How does a nanobody grip a small protein whose surface mixes greasy side chains with charges and exposed backbone? Covering the greasy parts helps, but every polar group buried along the way gives up water and needs a new partner. That is the problem posed by the sulfur carrier ThiS, a thiamine biosynthesis protein from Methylophaga.

The target sequence: MASEQLQIQFNGESVAIDNNQTIAAFLQQQKMANSRFVVLLNDEIVPKSYWAERKINPGDQVNIISPISGG

The starting nanobody: QVQLQESGGGLVQAGGSLRVSCAASGRTSIIKVMAWFRQAPGKEREFLAAMDRRGTTDYGDSVRGRFTISRDYAKNSVDLQLDGLRPEDTAVYYCAAIEILRRGDGRDIIEYWGQGTQVTVSS

Predicted structure:
Amino acid sequence: MASEQLQIQFNGESVAIDNNQTIAAFLQQQKMANSRFVVLLNDEIVPKSYWAERKINPGDQVNIISPISGG
Amino acid sequence: QVQLQESGGGLVQAGGSLRVSCAASGRTSIIKVMAWFRQAPGKEREFLAAMDRRGTTDYGDSVRGRFTISRDYAKNSVDLQLDGLRPEDTAVYYCAAIEILRRGDGRDIIEYWGQGTQVTVSS
Repeated sequence: MASEQLQIQFNGESVAIDNNQTIAAFLQQQKMANSRFVVLLNDEIVPKSYWAERKINPGDQVNIISPISGG
Repeated sequence: QVQLQESGGGLVQAGGSLRVSCAASGRTSIIKVMAWFRQAPGKEREFLAAMDRRGTTDYGDSVRGRFTISRDYAKNSVDLQLDGLRPEDTAVYYCAAIEILRRGDGRDIIEYWGQGTQVTVSS
């Protein structure tokens, strides 16, 4: 039996994460590792300089502010 | 409802500086993040800078070190100082305001956009 999957909320969807996964690794997994957007972790900005060291935990809220939604 | 009005755009020579401002009105207390983007003709809209209510900032890689986001409390505005301008910085500069709504154990992100201000950098 597979072990229980670790999950976060990513743009309103539950997404699996690896144990001790950083924001940078997570974004790379989602094919989004670039400078085009802002990452919010639990409603706060995580500057790009911290992405490689900032870890995400099960139950975290991760949101992207993306240029695509301009009006 | 939040309304945003950009100002401060114009024509400037390469190497010059400009300051663009984003004035917010309406229910501004709901705004969690203010951000600047730009779009040149034929290109995707590009992230430039953002600031949250705690003063944490982030910058796009193409402008880090040249552009500075700041808050002007007297004018209730968020400004972007554009230094070392180059012709490739020519674009419409857009302000965005972000509202975050809790919905159960998730979040809804509401984006408010201004109409943009033109910045033109001549060689």

Numbering runs sequentially along each chain, without an antibody numbering scheme. The starting nanobody lays framework residues against the target's V38 and P67, CDR2 along its E44 to K48, and CDR3 across its D43, N63 and I65.

All structures here are computed, and the effect of each change is inferred from how a prediction model rates the interface, not measured. Each trial alters the baseline, meaning the best design so far.

## Trial 1: Two aspartates

What happens with D58->Y in CDR2 and D105->L in CDR3? Predicted affinity falls sharply. In the baseline, D58 packs against the target's P47 and K48, engaging that lysine through both a salt bridge and a backbone hydrogen bond. D105 uses its own backbone to bond to target Q61. Tyrosine is bulkier and uncharged, so it may fit poorly at 58, but the variant has no reliable pose in which to separate the two effects.

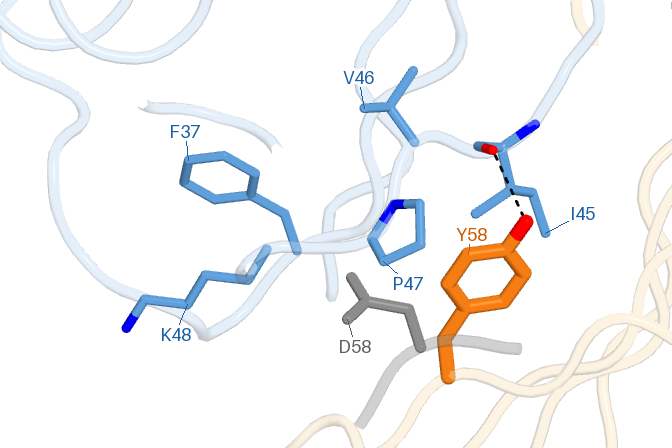
D58->Y near target I45, P47 and K48, with the old side chain gray, the new one orange and target residues blue. The close-ups each come from a single predicted structure, whose polar contacts are dashed; a bond that most other predictions lack is treated as absent in the text.

## Trial 2: Proline in CDR3

Does R102->P make a difference? Predicted affinity holds about level. Neither residue keeps a steady contact with the target, although the binder's I100 now reaches target L40. The loop seems to tolerate a constrained backbone here, and the baseline stays.

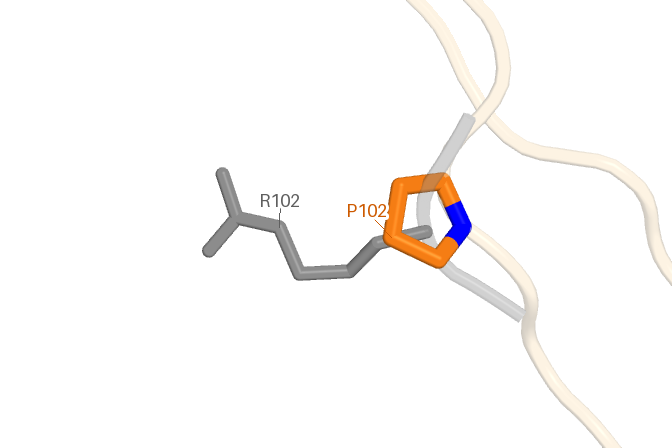
R102->P, with no target residue close enough to be drawn.

## Trial 3: Leucine and asparagine

How do I98->L and G106->N fare in CDR3? The modelled interface deteriorates. L98 rests on target I65 just as isoleucine does. Where G106 only grazes target Q61, asparagine packs against target G12 and bonds to its backbone. Elsewhere, the binder's I109 loses target N63, and the salt bridge to target K48 passes from binder D58 to D61. The new hydrogen bond comes with wider rearrangements, and neither change can be blamed alone.

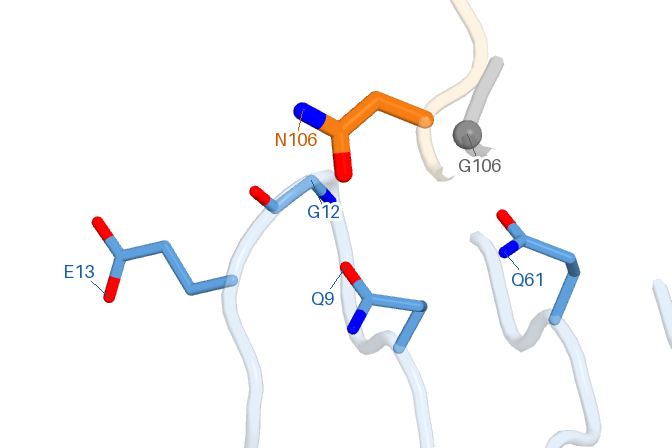
G106->N beside target Q9, G12, E13 and Q61.

## Trial 4: A ring and a lysine

What about V33->Y in CDR1 with R107->K in CDR3? The pair is computed to be strongly unfavorable. The baseline's V33 sits against target I65, while R107 forms a salt bridge with target D43 and leans on Q61. Lysine keeps the positive charge, whereas tyrosine needs far more room than valine. Crowding at 33 is plausible, though the model settles on no pose that could confirm it.

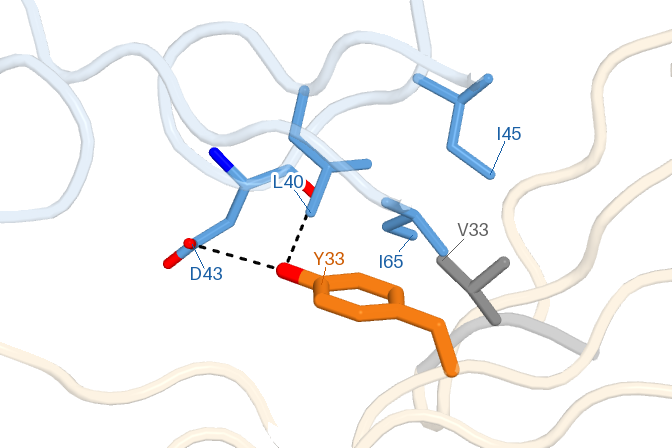
V33->Y among target L40, D43, I45 and I65.

## Trial 5: Threonine at 106

What does G106->T do by itself? The modelled interface is essentially unchanged. Threonine packs against target G12, and the binder's R102 picks up a salt bridge to target D43. A small side chain can apparently fit here, but extra contacts do not guarantee a gain, and the change is not kept.

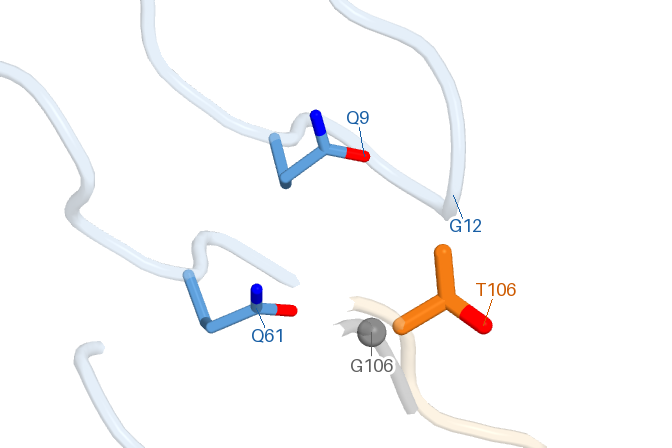
G106->T near target Q9, G12 and Q61.

## Trial 6: Alanine and serine

Where do D52->A in CDR2 and G106->S lead? Predicted affinity decreases. The baseline's D52 packs against target I45 and hydrogen-bonds to its backbone, a bond that alanine's methyl group cannot make. Since this baseline tolerates threonine at 106, the missing aspartate is the likelier cause. That remains an inference, because the variant's placement is uncertain.

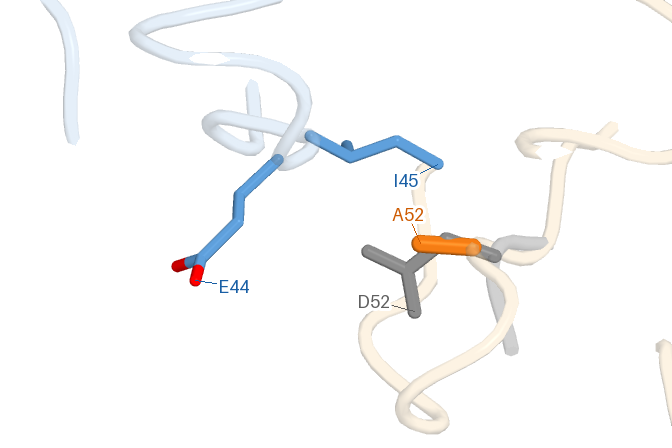
D52->A next to target E44 and I45.

## Trial 7: Methionine and tyrosine

How does CDR3 respond to I100->M and E111->Y? Predicted affinity rises. I100 touches only target D43, while the longer, flexible methionine also reaches L40 and N63. E111 offers a hydrogen bond to target S69; tyrosine instead lies against the target's I65, S69 and G70 and bonds to the backbone of S66. Both new side chains cover more surface, which probably helps, though their shares cannot be separated. Both enter the baseline.

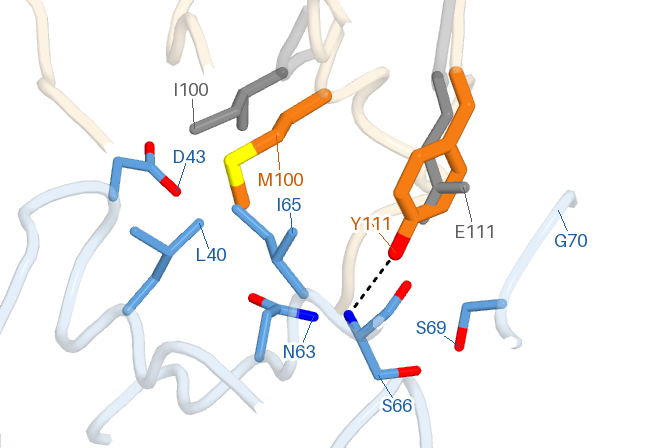
E111->Y and I100->M with target L40, D43, N63, I65, S66, S69 and G70.

## Trial 8: Isoleucine and histidine

What follows from D52->I and R107->H? The modelled interface deteriorates badly. Isoleucine cannot reproduce D52's hydrogen bond to the backbone of target I45. Histidine, shorter than arginine and mostly neutral, is a poor substitute in R107's salt bridge with target D43, and may also miss its packing on N63. Either loss could matter, and no dependable pose emerges to distinguish them.

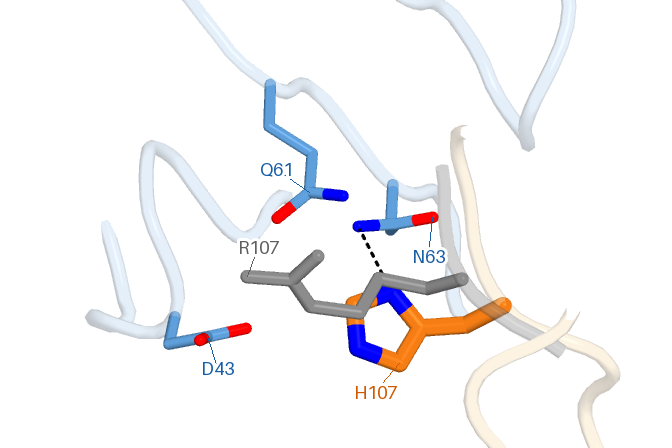
R107->H near target D43, Q61 and N63.

## Trial 9: Isoleucine at 108

Does D108->I in CDR3 matter? Predicted affinity increases. The aspartate has no steady partner, and isoleucine only brushes the target's N11, G12 and N63. The notable difference is next door, where the backbone of binder R107 gains hydrogen bonds to target Q61, N63 and the backbone of G12.

Swapping a charge for a branched hydrophobic side chain may let the loop settle into this bonding position. The gain comes despite some lost contacts, including binder E44's salt bridge with target R36 and Y111's packing on target I65. I108 is carried forward.

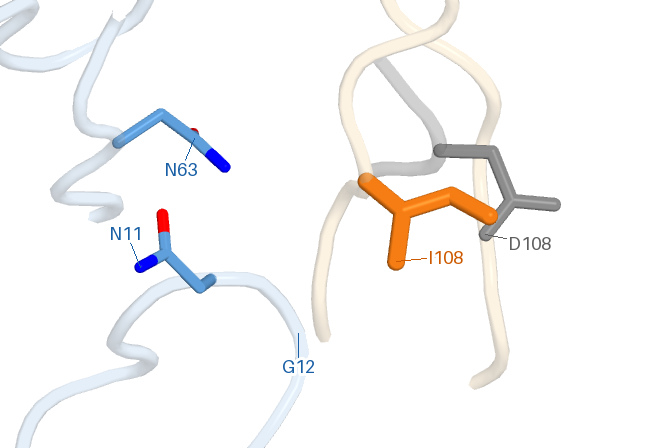
D108->I beside target N11, G12 and N63.

## Trial 10: Tyrosine and leucine

How does this baseline take D58->Y with G106->L? Predicted affinity falls steeply. The model cannot place the variant with confidence, so the baseline's contacts are the only guide: D58 holds target P47 and K48, and G106 skims target Q9, G12 and Q61. Leucine may crowd the loop, but tyrosine at 58 has now appeared in two large setbacks with different partners, which casts suspicion on it.

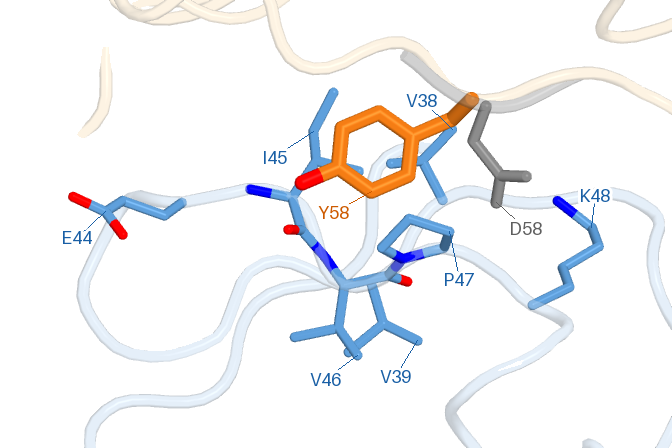
D58->Y laid onto the earlier design's pose, near target V38, I45, P47 and K48.

## Trial 11: Proline and tyrosine

What do G106->P and I108->Y bring to CDR3? Together they are computed to be unfavorable. Y108 makes more direct contact than isoleucine, packing against and hydrogen-bonding to target Q61 and N63, while P106 has no steady partner. However, binder R107 loses its backbone bond to target G12 and its salt bridge to D43, and binder D105 lets go of target Q61. New contacts elsewhere, including binder K32 with target D43, do not compensate. Either proline's rigidity or tyrosine's bulk could be displacing the loop.

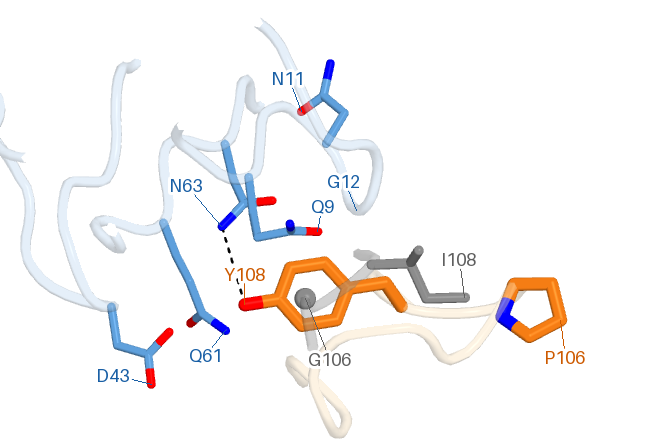
I108->Y and G106->P near target Q9, N11, G12, D43, Q61 and N63.

## Trial 12: Same charges, different shapes

What comes of D58->E and R107->K? The modelled interface improves. Glutamate's extra carbon extends its reach to target V38 while it keeps P47 and the backbone bond to K48. The salt bridge to that lysine passes to the binder's framework D61. K107 preserves arginine's backbone bonds and its salt bridge to target D43, and also packs against that aspartate.

Both changes join the baseline, with the credit undivided. Lysine's acceptability here also points toward V33->Y as the trouble in trial 4, albeit on a different baseline.

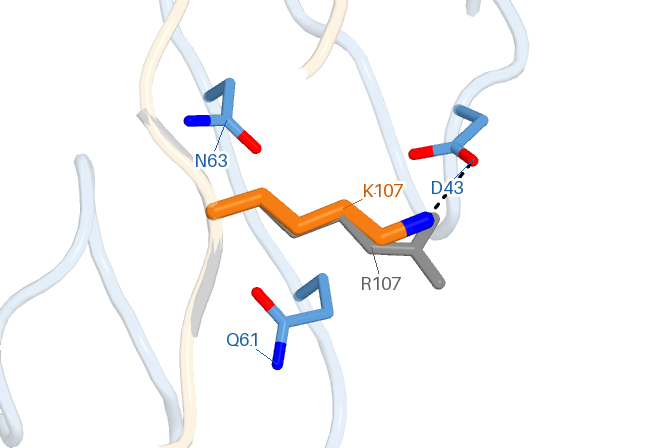
R107->K with target D43, Q61 and N63.

## Trial 13: Two basic residues

Do R54->K in CDR2 and D105->R shift the balance? Predicted affinity barely moves. K54 keeps arginine's packing and salt bridge with target E44, so either base seems adequate. Position 105 still bonds to target Q61 through its backbone, which may be why reversing its charge matters so little. Neither change is kept.

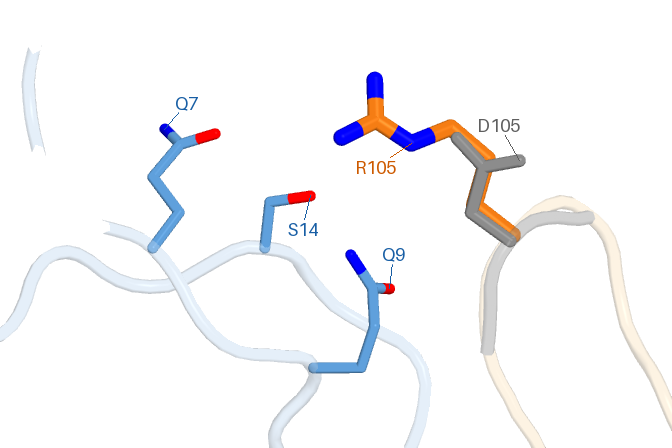
D105->R near target Q7, Q9 and S14.

## Trial 14: Arginine alone

And D105->R without a partner? The change is computed to be about neutral. This time R105 only grazes target Q9 and Q61, while binder K107 adds packing on Q61. Even the backbone bond from 105 appears dispensable, and the baseline stands.

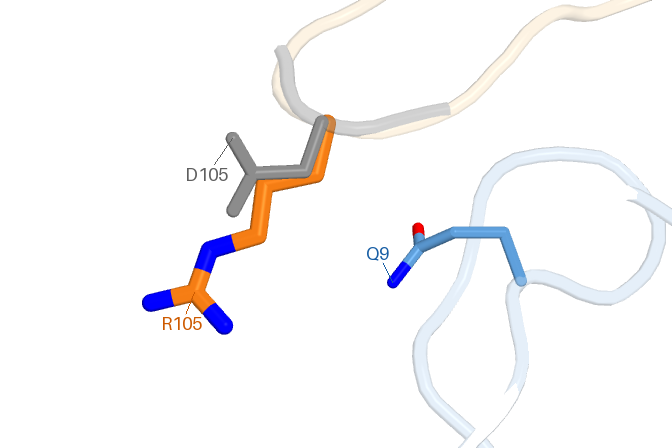
D105->R beside target Q9.

## Trial 15: Two added carbons

What is the effect of V33->I and G106->A? Predicted affinity decreases dramatically. I33 touches target L40 and I65, as valine does in this baseline, and A106 packs against target G12. Yet binder K107 loses its backbone bond to G12, I109 leaves target I65, and binder F37 leaves target S66. Binder E44 regains target R36 and M100 touches target D43, without rescuing the result. Small additions may be shifting a close fit, although the contacts do not fully explain so large a drop.

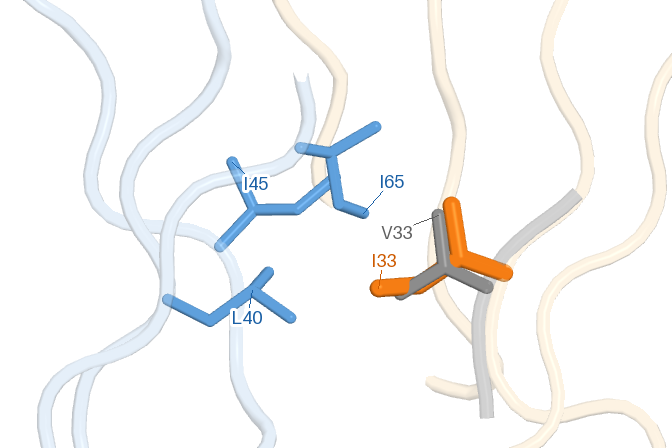
V33->I among target L40, I45 and I65.

## Trial 16: An acid and a base

How does G55->E in CDR2 combine with D105->R? The modelled interface is no better or worse. Neither glycine nor glutamate at 55 engages the target steadily, and R105 retains the backbone bond to target Q61. A charge with no partner seems to add little, so the baseline remains.

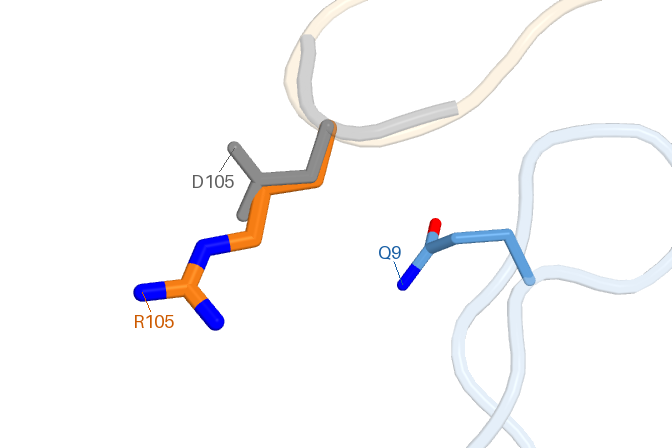
D105->R with target Q9 nearby.

## Trial 17: Glycine at 111

What does Y111->G do? Predicted affinity plunges. Tyrosine's hydrogen bond to the backbone of target S66 and its packing on S69 vanish, and glycine supplies nothing in return. Farther off, binder E58 loses target V38 and binder D61 loses target S35. This single change shows that the model depends heavily on the side chain at 111, which may steady the whole pose.

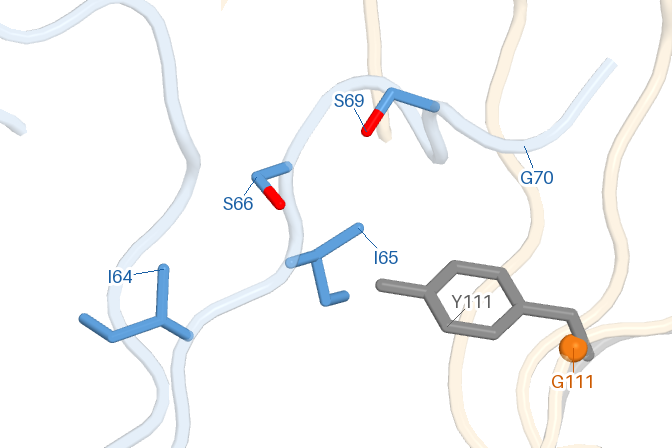
Y111->G near target I64, I65, S66, S69 and G70.

## Trial 18: Leucine at 33

How does V33->L fare alone? It is computed to be unfavorable. Valine touches target L40 and I65, whereas leucine keeps L40 but trades I65 for I45. Both are hydrophobic, so shape is the likely issue. Together with the tyrosine and isoleucine trials, this suggests a space best suited to compact valine.

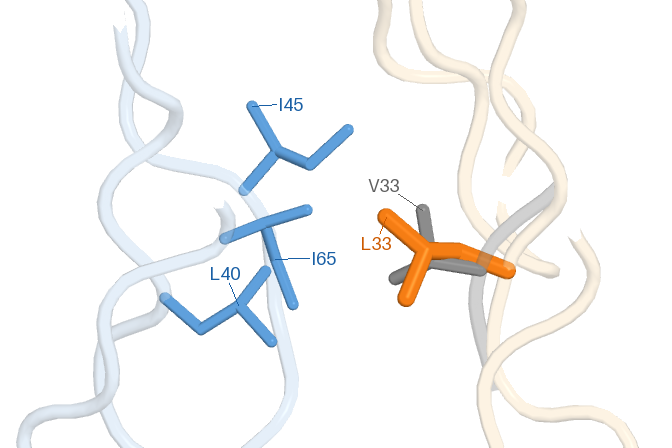
V33->L among target L40, I45 and I65.

## What the target wants

The best design comes from trial 12 and carries D58->E, I100->M, R107->K, D108->I and E111->Y. Its modelled interface is confident and far better than the starting one.

Its sequence: QVQLQESGGGLVQAGGSLRVSCAASGRTSIIKVMAWFRQAPGKEREFLAAMDRRGTTEYGDSVRGRFTISRDYAKNSVDLQLDGLRPEDTAVYYCAAIEMLRRGDGKIIIYYWGQGTQVTVSS

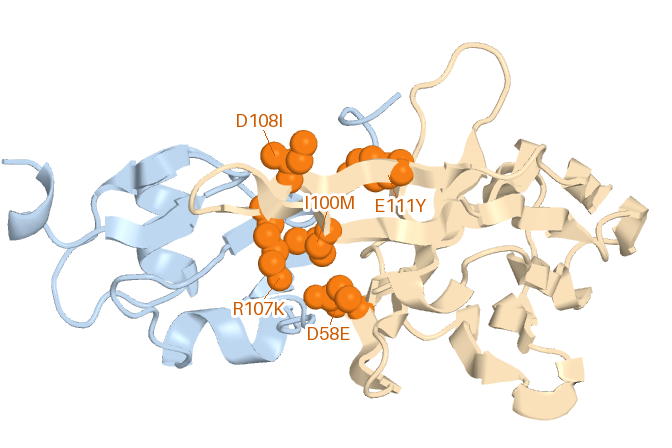
The whole final complex, with the target pale blue, the binder pale orange and side chains that differ from the start as orange spheres.

The predictions favor closely fitted hydrophobic side chains over the target's L40, N63 and I65, supplied by the binder's V33, I98, M100 and I109. Binder F47 covers target V38, and binder F37 and R45 meet target P67, though these framework positions go untested. Tyrosine at 111 adds both packing and a backbone hydrogen bond near the target's tail.

Around that core, the model prefers acids at binder positions 52 and 58, bonding to the backbone of target I45 and K48, and lysine or arginine at 54 and 107, facing target E44 and D43. Isoleucine at 108 appears to help the backbone of 107 meet target G12, Q61 and N63. Binder positions 55, 102 and 105 look more forgiving.

The predictions argue against enlarging V33 or stripping the side chain from 111. From paired changes, they also caution against tyrosine at 58, losing the aspartate at 52, and substitutions at 106 or 108 that pull CDR3 away from its backbone hydrogen bonds.